# Mutating a nanobody against PTS lactose/cellobiose transporter subunit IIA

The target, from Eubacteriales, has the sequence: MENLEITAVTLISNAGMAKSAAFEALQCVKSGSKEEAFKKLEEGDAYFSEAHRIHADLIQREAAGEDIKASLLMMHTEDQLNSAEMIRSLVRELIDVLI

The starting nanobody has the sequence: QVQLVESGGGSVQAGGSLRLSCAASGKTSSINIMGWFRQAPGKEREGVAALSVGEGFPYYADSVKGRFTVSLDNAKNTVYLQMNSLKPEDTALYYCAALPPPVRYPDRPEDVDYWGQGTQVTVSA

A model of the two together, with the target as the first chain:
């Protein structure tokens, strides 16, 4: 596998799509359909799962002794993954409250 | 479905510059990563440069870092590859590529969902 830049950008882009899916799910409040909202969240689950898989692999490689060099881009992977996880969880709760 | 159309290829002497363009059309809202691959005669297609569409973060093959720049014009759904300080070994057919989510290995040709038809770049010594 090449450099950490490709890995980081791949993680960030998947997390971004998961966040977009969650915001689309929240837009389903206008139609009042929990089914449509949860379907949109479910579409985002695949994107989030890939971002999470990439992150978990990096953590395991570092724990096994690989030198995973810190960088602003690599730190950005952490904030994008966390924000995607938080937004997905919040939207799931909001759909139940608002619909 | 996404359609990709490249332009900007041509011939140039070593040390010169070229700028490739790739216009995307169709269901472009689902594209997660866009970028460029190249294939020299007798070699496998290899990743050159790409970026995340939503975030704009680029990545580059080691062989082109510092010489090539990838960029995106979201309003035109067009990705560019600015190629400076060109070398004879950069001679190849350059392909635009687009990947919808989820993206696993964006530098692997087998993971690319959409290809352009390619534009030839020839760099003479």
């Amino acid at each position: 596998m090449e450099n950490l830049e490709i890995t980081a950008v791949t993680l960030i882009s998947n997390a971004g799509m998961a966040k977009s899916a969650a915001f689309e799910a929240l837009q389903c409040v206008k139609s009042g359909s929990k089914e449509e909202a949860f379907k949109k969240l479910e579409e985002g689950d695949a994107y989030f799962s890939e971002a999470h898989r990439i992150h978990a692999d990096l953590i395991q490689r570092e724990a096994a002794g690989e030198d995973i060099k810190a960088s602003l881009l690599m730190m950005h992977t952490e904030d994008q993954l966390n924000s995607a996880e938080m937004i997905r969880s919040l939207v799931r709760e909001l759909i139940d409250v608002l619909i | 479905q996404v359609q990709l159309v490249e332009s900007g290829g041509g011939s140039v002497q070593a040390g010169g510059s070229l700028r490739l363009s790739c216009a995307a059309s169709g269901k472009t809202s689902s594209i997660n990563i866009m970028g460029w691959f190249r294939q020299a005669p007798g070699k496998e297609r290899e990743g050159v440069a790409a970026l995340s569409v939503g975030e704009g973060f680029p990545y580059y093959a080691d062989s082109v870092k510092g010489r090539f720049t990838v960029s995106l014009d979201n309003a035109k759904n067009t990705v560019y590859l600015q190629m400076n300080s060109l070398k004879p070994e950069d001679t190849a057919l350059y392909y635009c590529a687009a990947l919808p989510p989820p993206v696993r290995y964006p530098d692997r040709p087998e993971d690319v969902d959409y290809w352009g038809q390619g534009t030839q770049v020839t760099v003479s010594a």

The site is mostly helical. It runs along target residues Glu5 to Ser20 and extends to Tyr47, Glu50 and Arg53. Nanobody residues are numbered sequentially along the chain. Each candidate is compared with the parent, meaning the best design so far. All structures and effects on binding are computational judgements from modelled interfaces, not measurements.

## Phe57→Leu

Binder Phe57, in CDR2, packs against target Val9, Ile12, Leu73 and His76. With leucine here, predicted affinity rises, and this candidate becomes the parent. Leu57 touches only Val9 and Ile12. The smaller side chain may fit this aliphatic patch more comfortably, although lost contacts alone do not explain a gain.

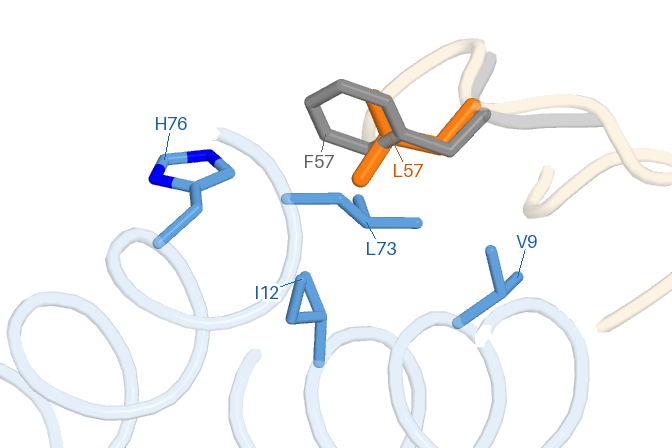
Phe57→Leu, with the old side chain in gray, the new one in orange, and target Val9, Ile12, Leu73 and His76 in blue. Only one of the repeated predictions is pictured each time, with dashes for its possible hydrogen bonds; a bond that most other predictions lack is treated as absent in the text.

## Tyr59→Leu

In the parent, Tyr59 of CDR2 rests on target Ile6 and Val9. Leucine leaves computed binding about the same and is not kept. It preserves that packing and also reaches target Met1 and Glu5, suggesting that an aliphatic side chain can stand in for the ring.

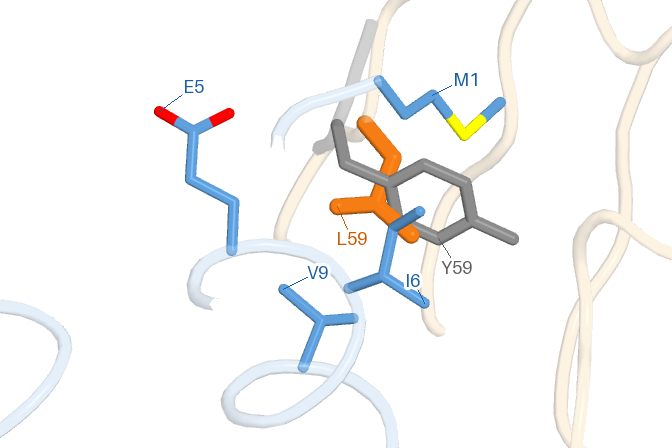
Tyr59→Leu beside target Met1, Glu5, Ile6 and Val9.

## Asn32→Tyr

Asn32 of CDR1 lies against target Ser13 and Met17. Predicted affinity falls sharply with tyrosine, and the complex can no longer be modelled with confidence. The ring is probably too large for this space.

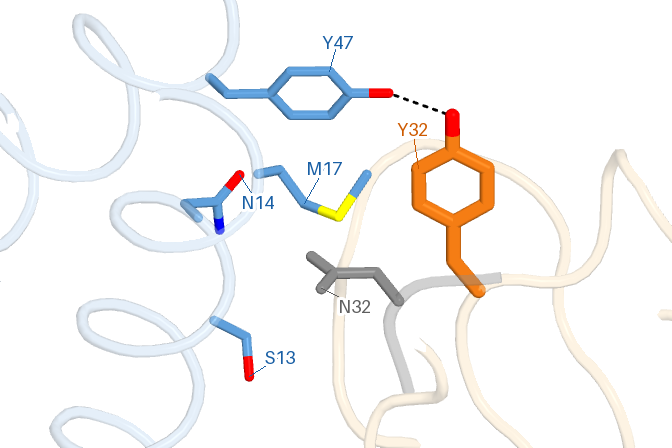
Asn32→Tyr near target Ser13, Asn14, Met17 and Tyr47.

## Gly54→Leu

Gly54, in CDR2, makes no consistent contact with the target. Computed binding goes up with leucine, which is carried forward alongside Leu57. The new side chain packs on target Gly16 and Met17. Because Gly16 has no side chain, it plausibly leaves a hollow on the helix that leucine can cover.

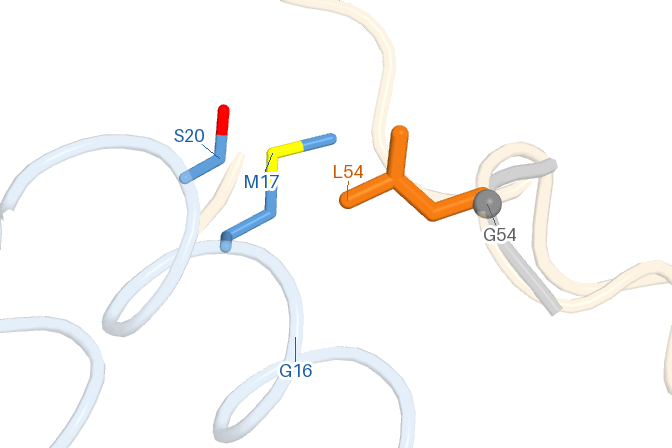
Gly54→Leu with target Gly16, Met17 and Ser20.

## Pro106→Phe

Pro106 of CDR3 sits on target Ile6 and Thr10. Phenylalanine brings a large fall in predicted affinity, and no reliable binding arrangement emerges. It adds bulk and removes proline's backbone constraint, either of which could unsettle the loop.

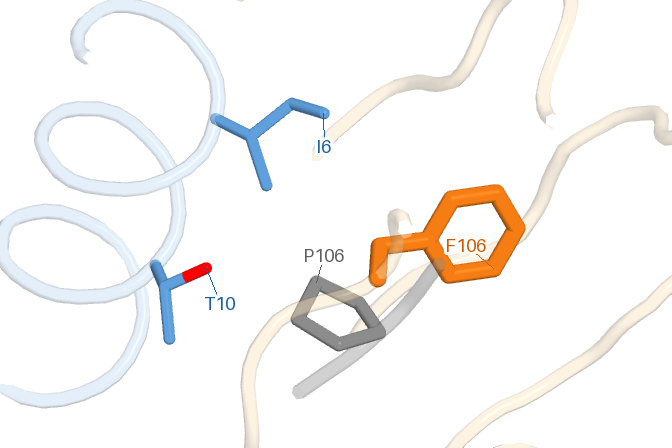
Pro106→Phe next to target Ile6 and Thr10.

## Arg104→Lys

Arg104, in CDR3, packs against target Glu50, close to the like charge of target Arg53. Computed binding holds steady with lysine, so the parent stays. Lys104 touches both residues and keeps the positive charge, which may be why little changes.

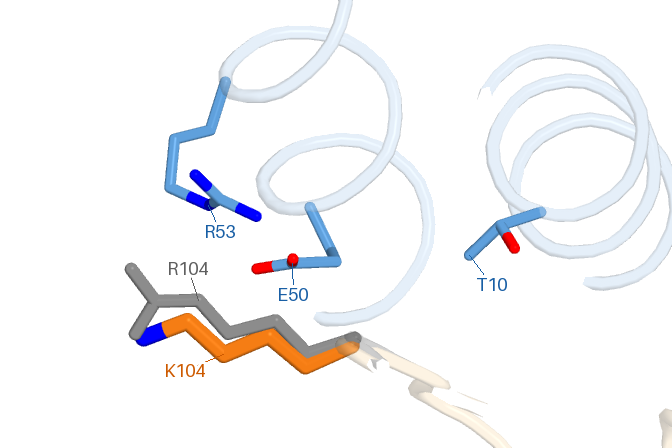
Arg104→Lys among target Thr10, Glu50 and Arg53.

## Asp107→Asn

Asp107 of CDR3 contacts target Ile6. Predicted affinity is essentially unchanged by asparagine, and the mutation is set aside. Asn107 retains the contact, while binder Tyr59 picks up target Glu5. The negative charge at 107 seems to matter little.

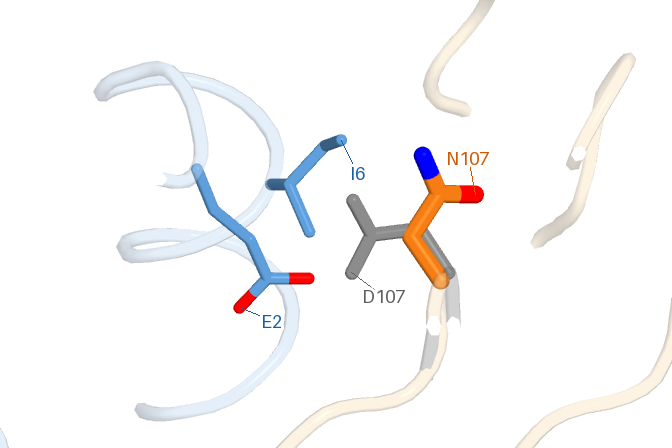
Asp107→Asn near target Glu2 and Ile6.

## Tyr105→Ile

Tyr105, also in CDR3, only grazes target Arg53. With isoleucine, computed binding goes down steeply and the nanobody's placement becomes uncertain. So faint a contact does not explain the loss. Tyrosine may support the loop's own shape in a way that a β-branched residue cannot.

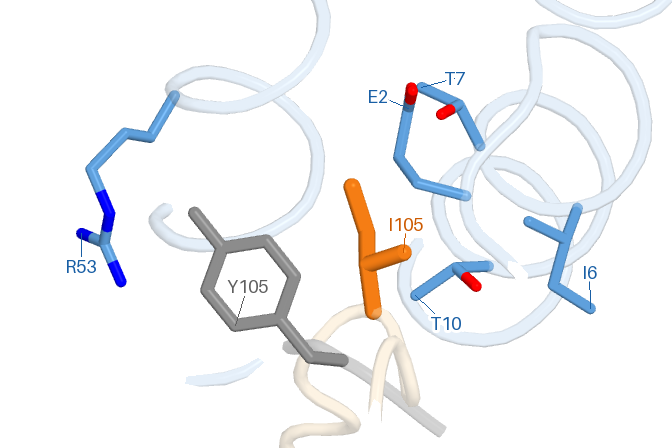
Tyr105→Ile with target Glu2, Ile6, Thr7, Thr10 and Arg53.

## Tyr59→Gln

This candidate replaces binder Tyr59, which covers target Ile6 and Val9, with glutamine. Predicted affinity falls a long way, leaving no dependable model of the complex. Since leucine is tolerated, the likely problem is a polar amide facing a hydrophobic patch.

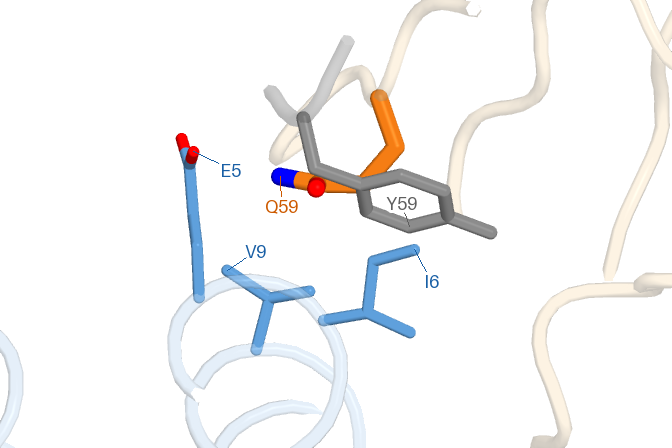
Tyr59→Gln beside target Glu5, Ile6 and Val9.

## Ile31→Pro

Ile31 of CDR1 makes only marginal contact with target Met17. Computed binding goes down with proline. That contact stays marginal, and binder Asn32 gains a hydrogen bond to target Asn14, so the contacts do not account for the decline. Proline may restrict the CDR1 backbone unfavorably.

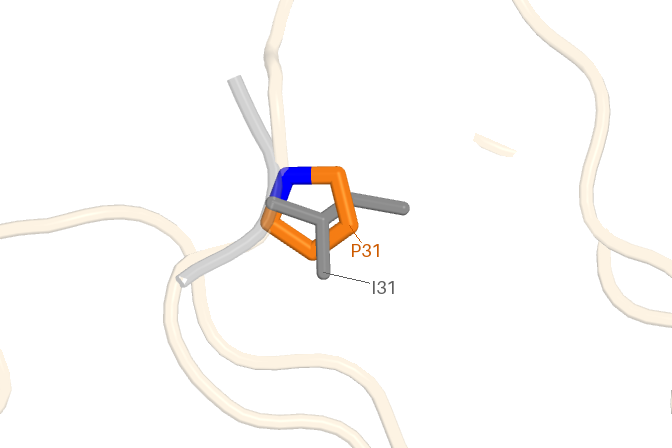
Ile31→Pro, with no target residue near enough to be drawn.

## Val103→Thr

Val103, in CDR3, packs on target Thr10 and hydrogen bonds through its backbone to target Asn14. Threonine raises predicted affinity and joins Leu54 and Leu57 in the parent. The position's contacts are unchanged, leaving the cause open. Threonine keeps valine's branched shape, and its hydroxyl may better suit these polar neighbors.

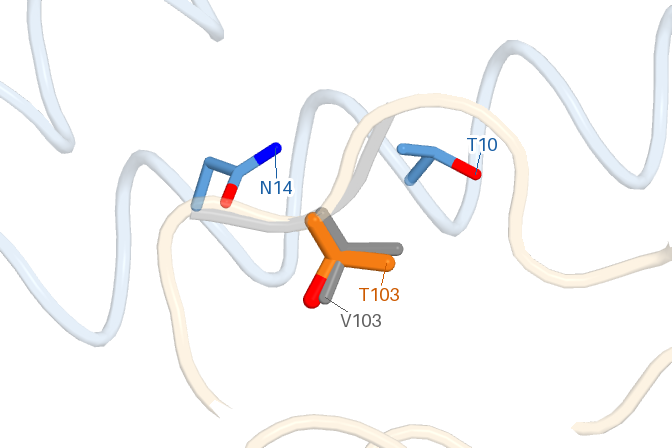
Val103→Thr against target Thr10 and Asn14.

## Asn32→Leu

In this parent, binder Asn32 hydrogen bonds to target Ser13 as well as packing on Ser13 and Met17. Computed binding goes down heavily with leucine, and the model finds no convincing placement. Leucine is close to asparagine in size but lacks its amide. Taken with the tyrosine result, this suggests that the position needs to be both compact and polar.

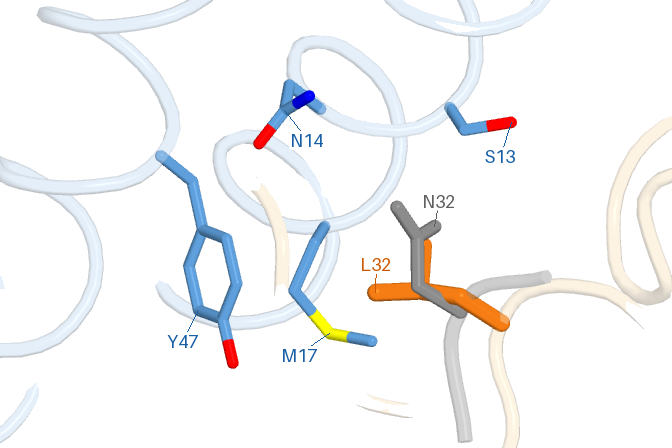
Asn32→Leu near target Ser13, Asn14, Met17 and Tyr47.

## Arg104→Gln

Binder Arg104 now packs on target Glu50 and Arg53, forming a salt bridge with the former while lying near the latter's positive charge. Glutamine makes no appreciable difference to predicted affinity and is not adopted. Gln104 still packs on Glu50. Losing the attraction to Glu50 may be offset by relieving the repulsion from Arg53.

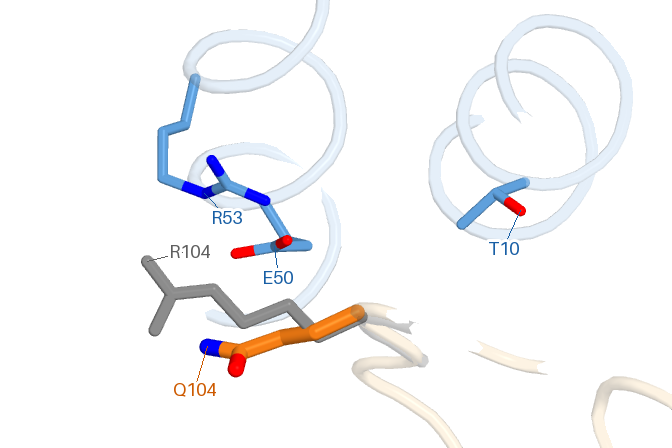
Arg104→Gln among target Thr10, Glu50 and Arg53.

## Thr103→Ser

Binder Thr103 packs on target Thr10, with its backbone bonded to Asn14. Serine causes a large drop in computed binding. The hydrogen bond survives, but the position no longer packs on Thr10, which binder Tyr105 now touches. Binder Leu57 and Tyr59 both lose target Val9, and Arg104 loses its packing on Glu50. The methyl group that valine and threonine share appears to help seat the whole interface.

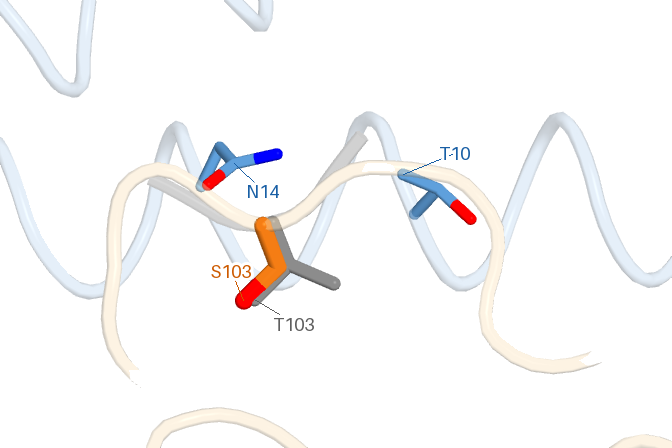
Thr103→Ser against target Thr10 and Asn14.

## Leu54→Phe

Binder Leu54 covers target Gly16 and Met17. Predicted affinity falls when phenylalanine takes its place. Phe54 keeps Met17 but loses Gly16, while binder Tyr59 gains target Glu5 and binder Tyr60 forms a backbone hydrogen bond to target Asn3. The rigid ring probably fits the hollow less well and shifts the nanobody.

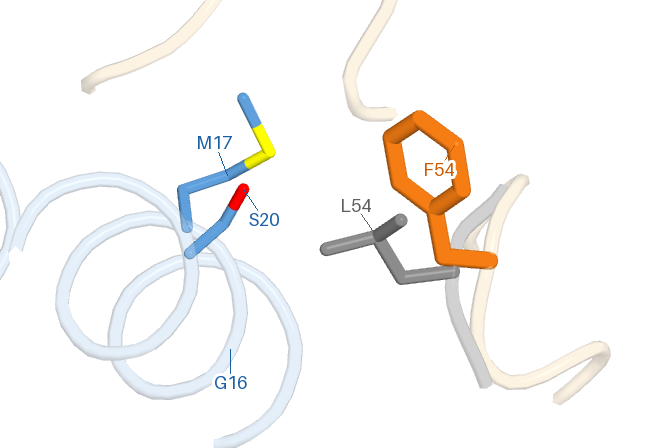
Leu54→Phe with target Gly16, Met17 and Ser20.

## Arg104→Gly

Here glycine replaces binder Arg104, which spans target Glu50 and Arg53. Computed binding goes down sharply. Gly104 merely brushes target Thr10, binder Tyr59 loses Val9, and Pro106 loses Thr10. New contacts, from binder Tyr105 to Thr10 and a hydrogen bond from Asn32 to the Ser13 backbone, do not compensate. As lysine and glutamine are tolerated, the likely causes are lost packing on Glu50 and a looser backbone.

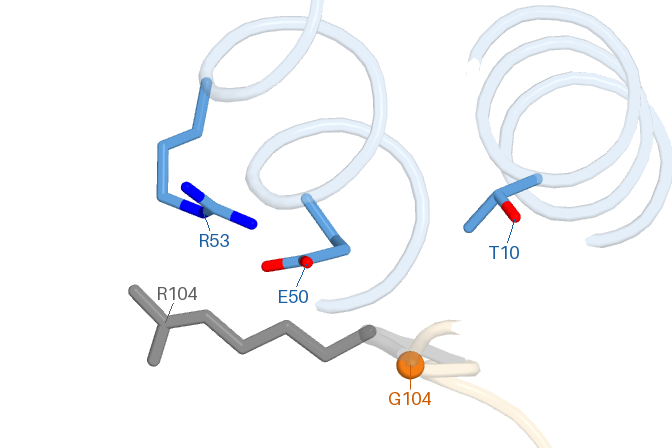
Arg104→Gly among target Thr10, Glu50 and Arg53.

## Pro106→Phe with Thr103 present

Binder Pro106 still rests on target Ile6 and Thr10, and phenylalanine is now tried in the parent carrying Thr103. Predicted affinity falls again, though less severely. Phe106 packs on Ile6 and Val9 but leaves Thr10. Binder Tyr59 trades Val9 for Glu5, Arg104 loses its packing on Glu50, and Tyr105 hydrogen bonds to target Glu2. The ring seems to crowd Tyr59 off its patch.

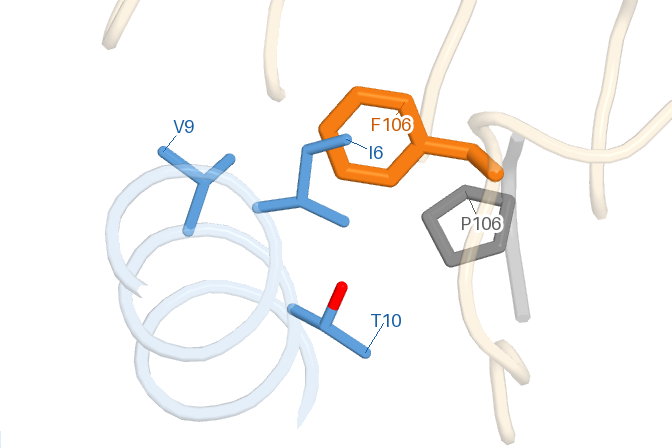
Pro106→Phe next to target Ile6, Val9 and Thr10.

## The resulting design

The best design carries Gly54→Leu + Phe57→Leu + Val103→Thr. Its predicted affinity is far higher than that of the starting nanobody, and its interface is modelled with confidence.

Its sequence is: QVQLVESGGGSVQAGGSLRLSCAASGKTSSINIMGWFRQAPGKEREGVAALSVLEGLPYYADSVKGRFTVSLDNAKNTVYLQMNSLKPEDTALYYCAALPPPTRYPDRPEDVDYWGQGTQVTVSA

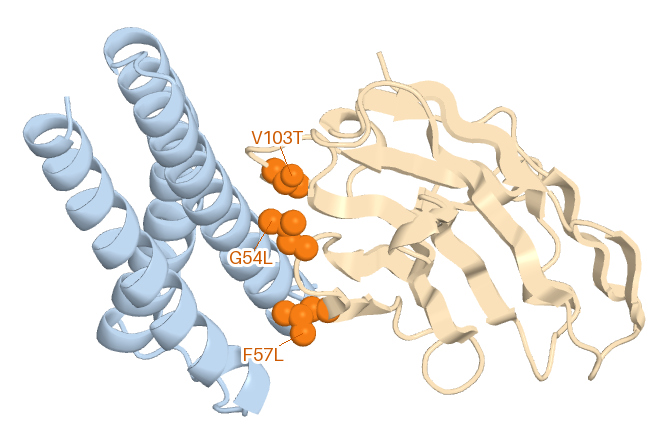
The whole final complex, with the target in pale blue, the binder in pale orange and the side chains that differ from the start as orange spheres.

## What this target wants from a binder

Along the target's first helix, the predictions favor hydrophobic side chains of moderate size in CDR2. Leucine is preferred to phenylalanine at binder position 54, over target Gly16 and Met17, and at 57, over Val9 and Ile12. Position 59 accepts tyrosine or leucine against Ile6 and Val9, but not polar glutamine.

At the polar middle of that helix, the predictions favor asparagine at binder position 32, facing target Ser13. They also favor a small β-branched residue at 103, preferably threonine, which packs on Thr10 while its backbone bonds to Asn14.

In the rest of CDR3, Pro106 suits target Ile6 and Thr10. Position 104 appears to need a side chain long enough to reach Glu50, but charge looks dispensable both there and at 107. Binder Pro101 and Pro102 pack on target Tyr47, and framework Lys65 forms a salt bridge with Glu5, although these positions remain untested.

The predictions argue against tyrosine or leucine at 32, phenylalanine at 106, and trimming 103 to serine or 104 to glycine. Tyr105 and Ile31 are also best retained: each has little contact with the target, yet the replacement tried at each lowers computed binding.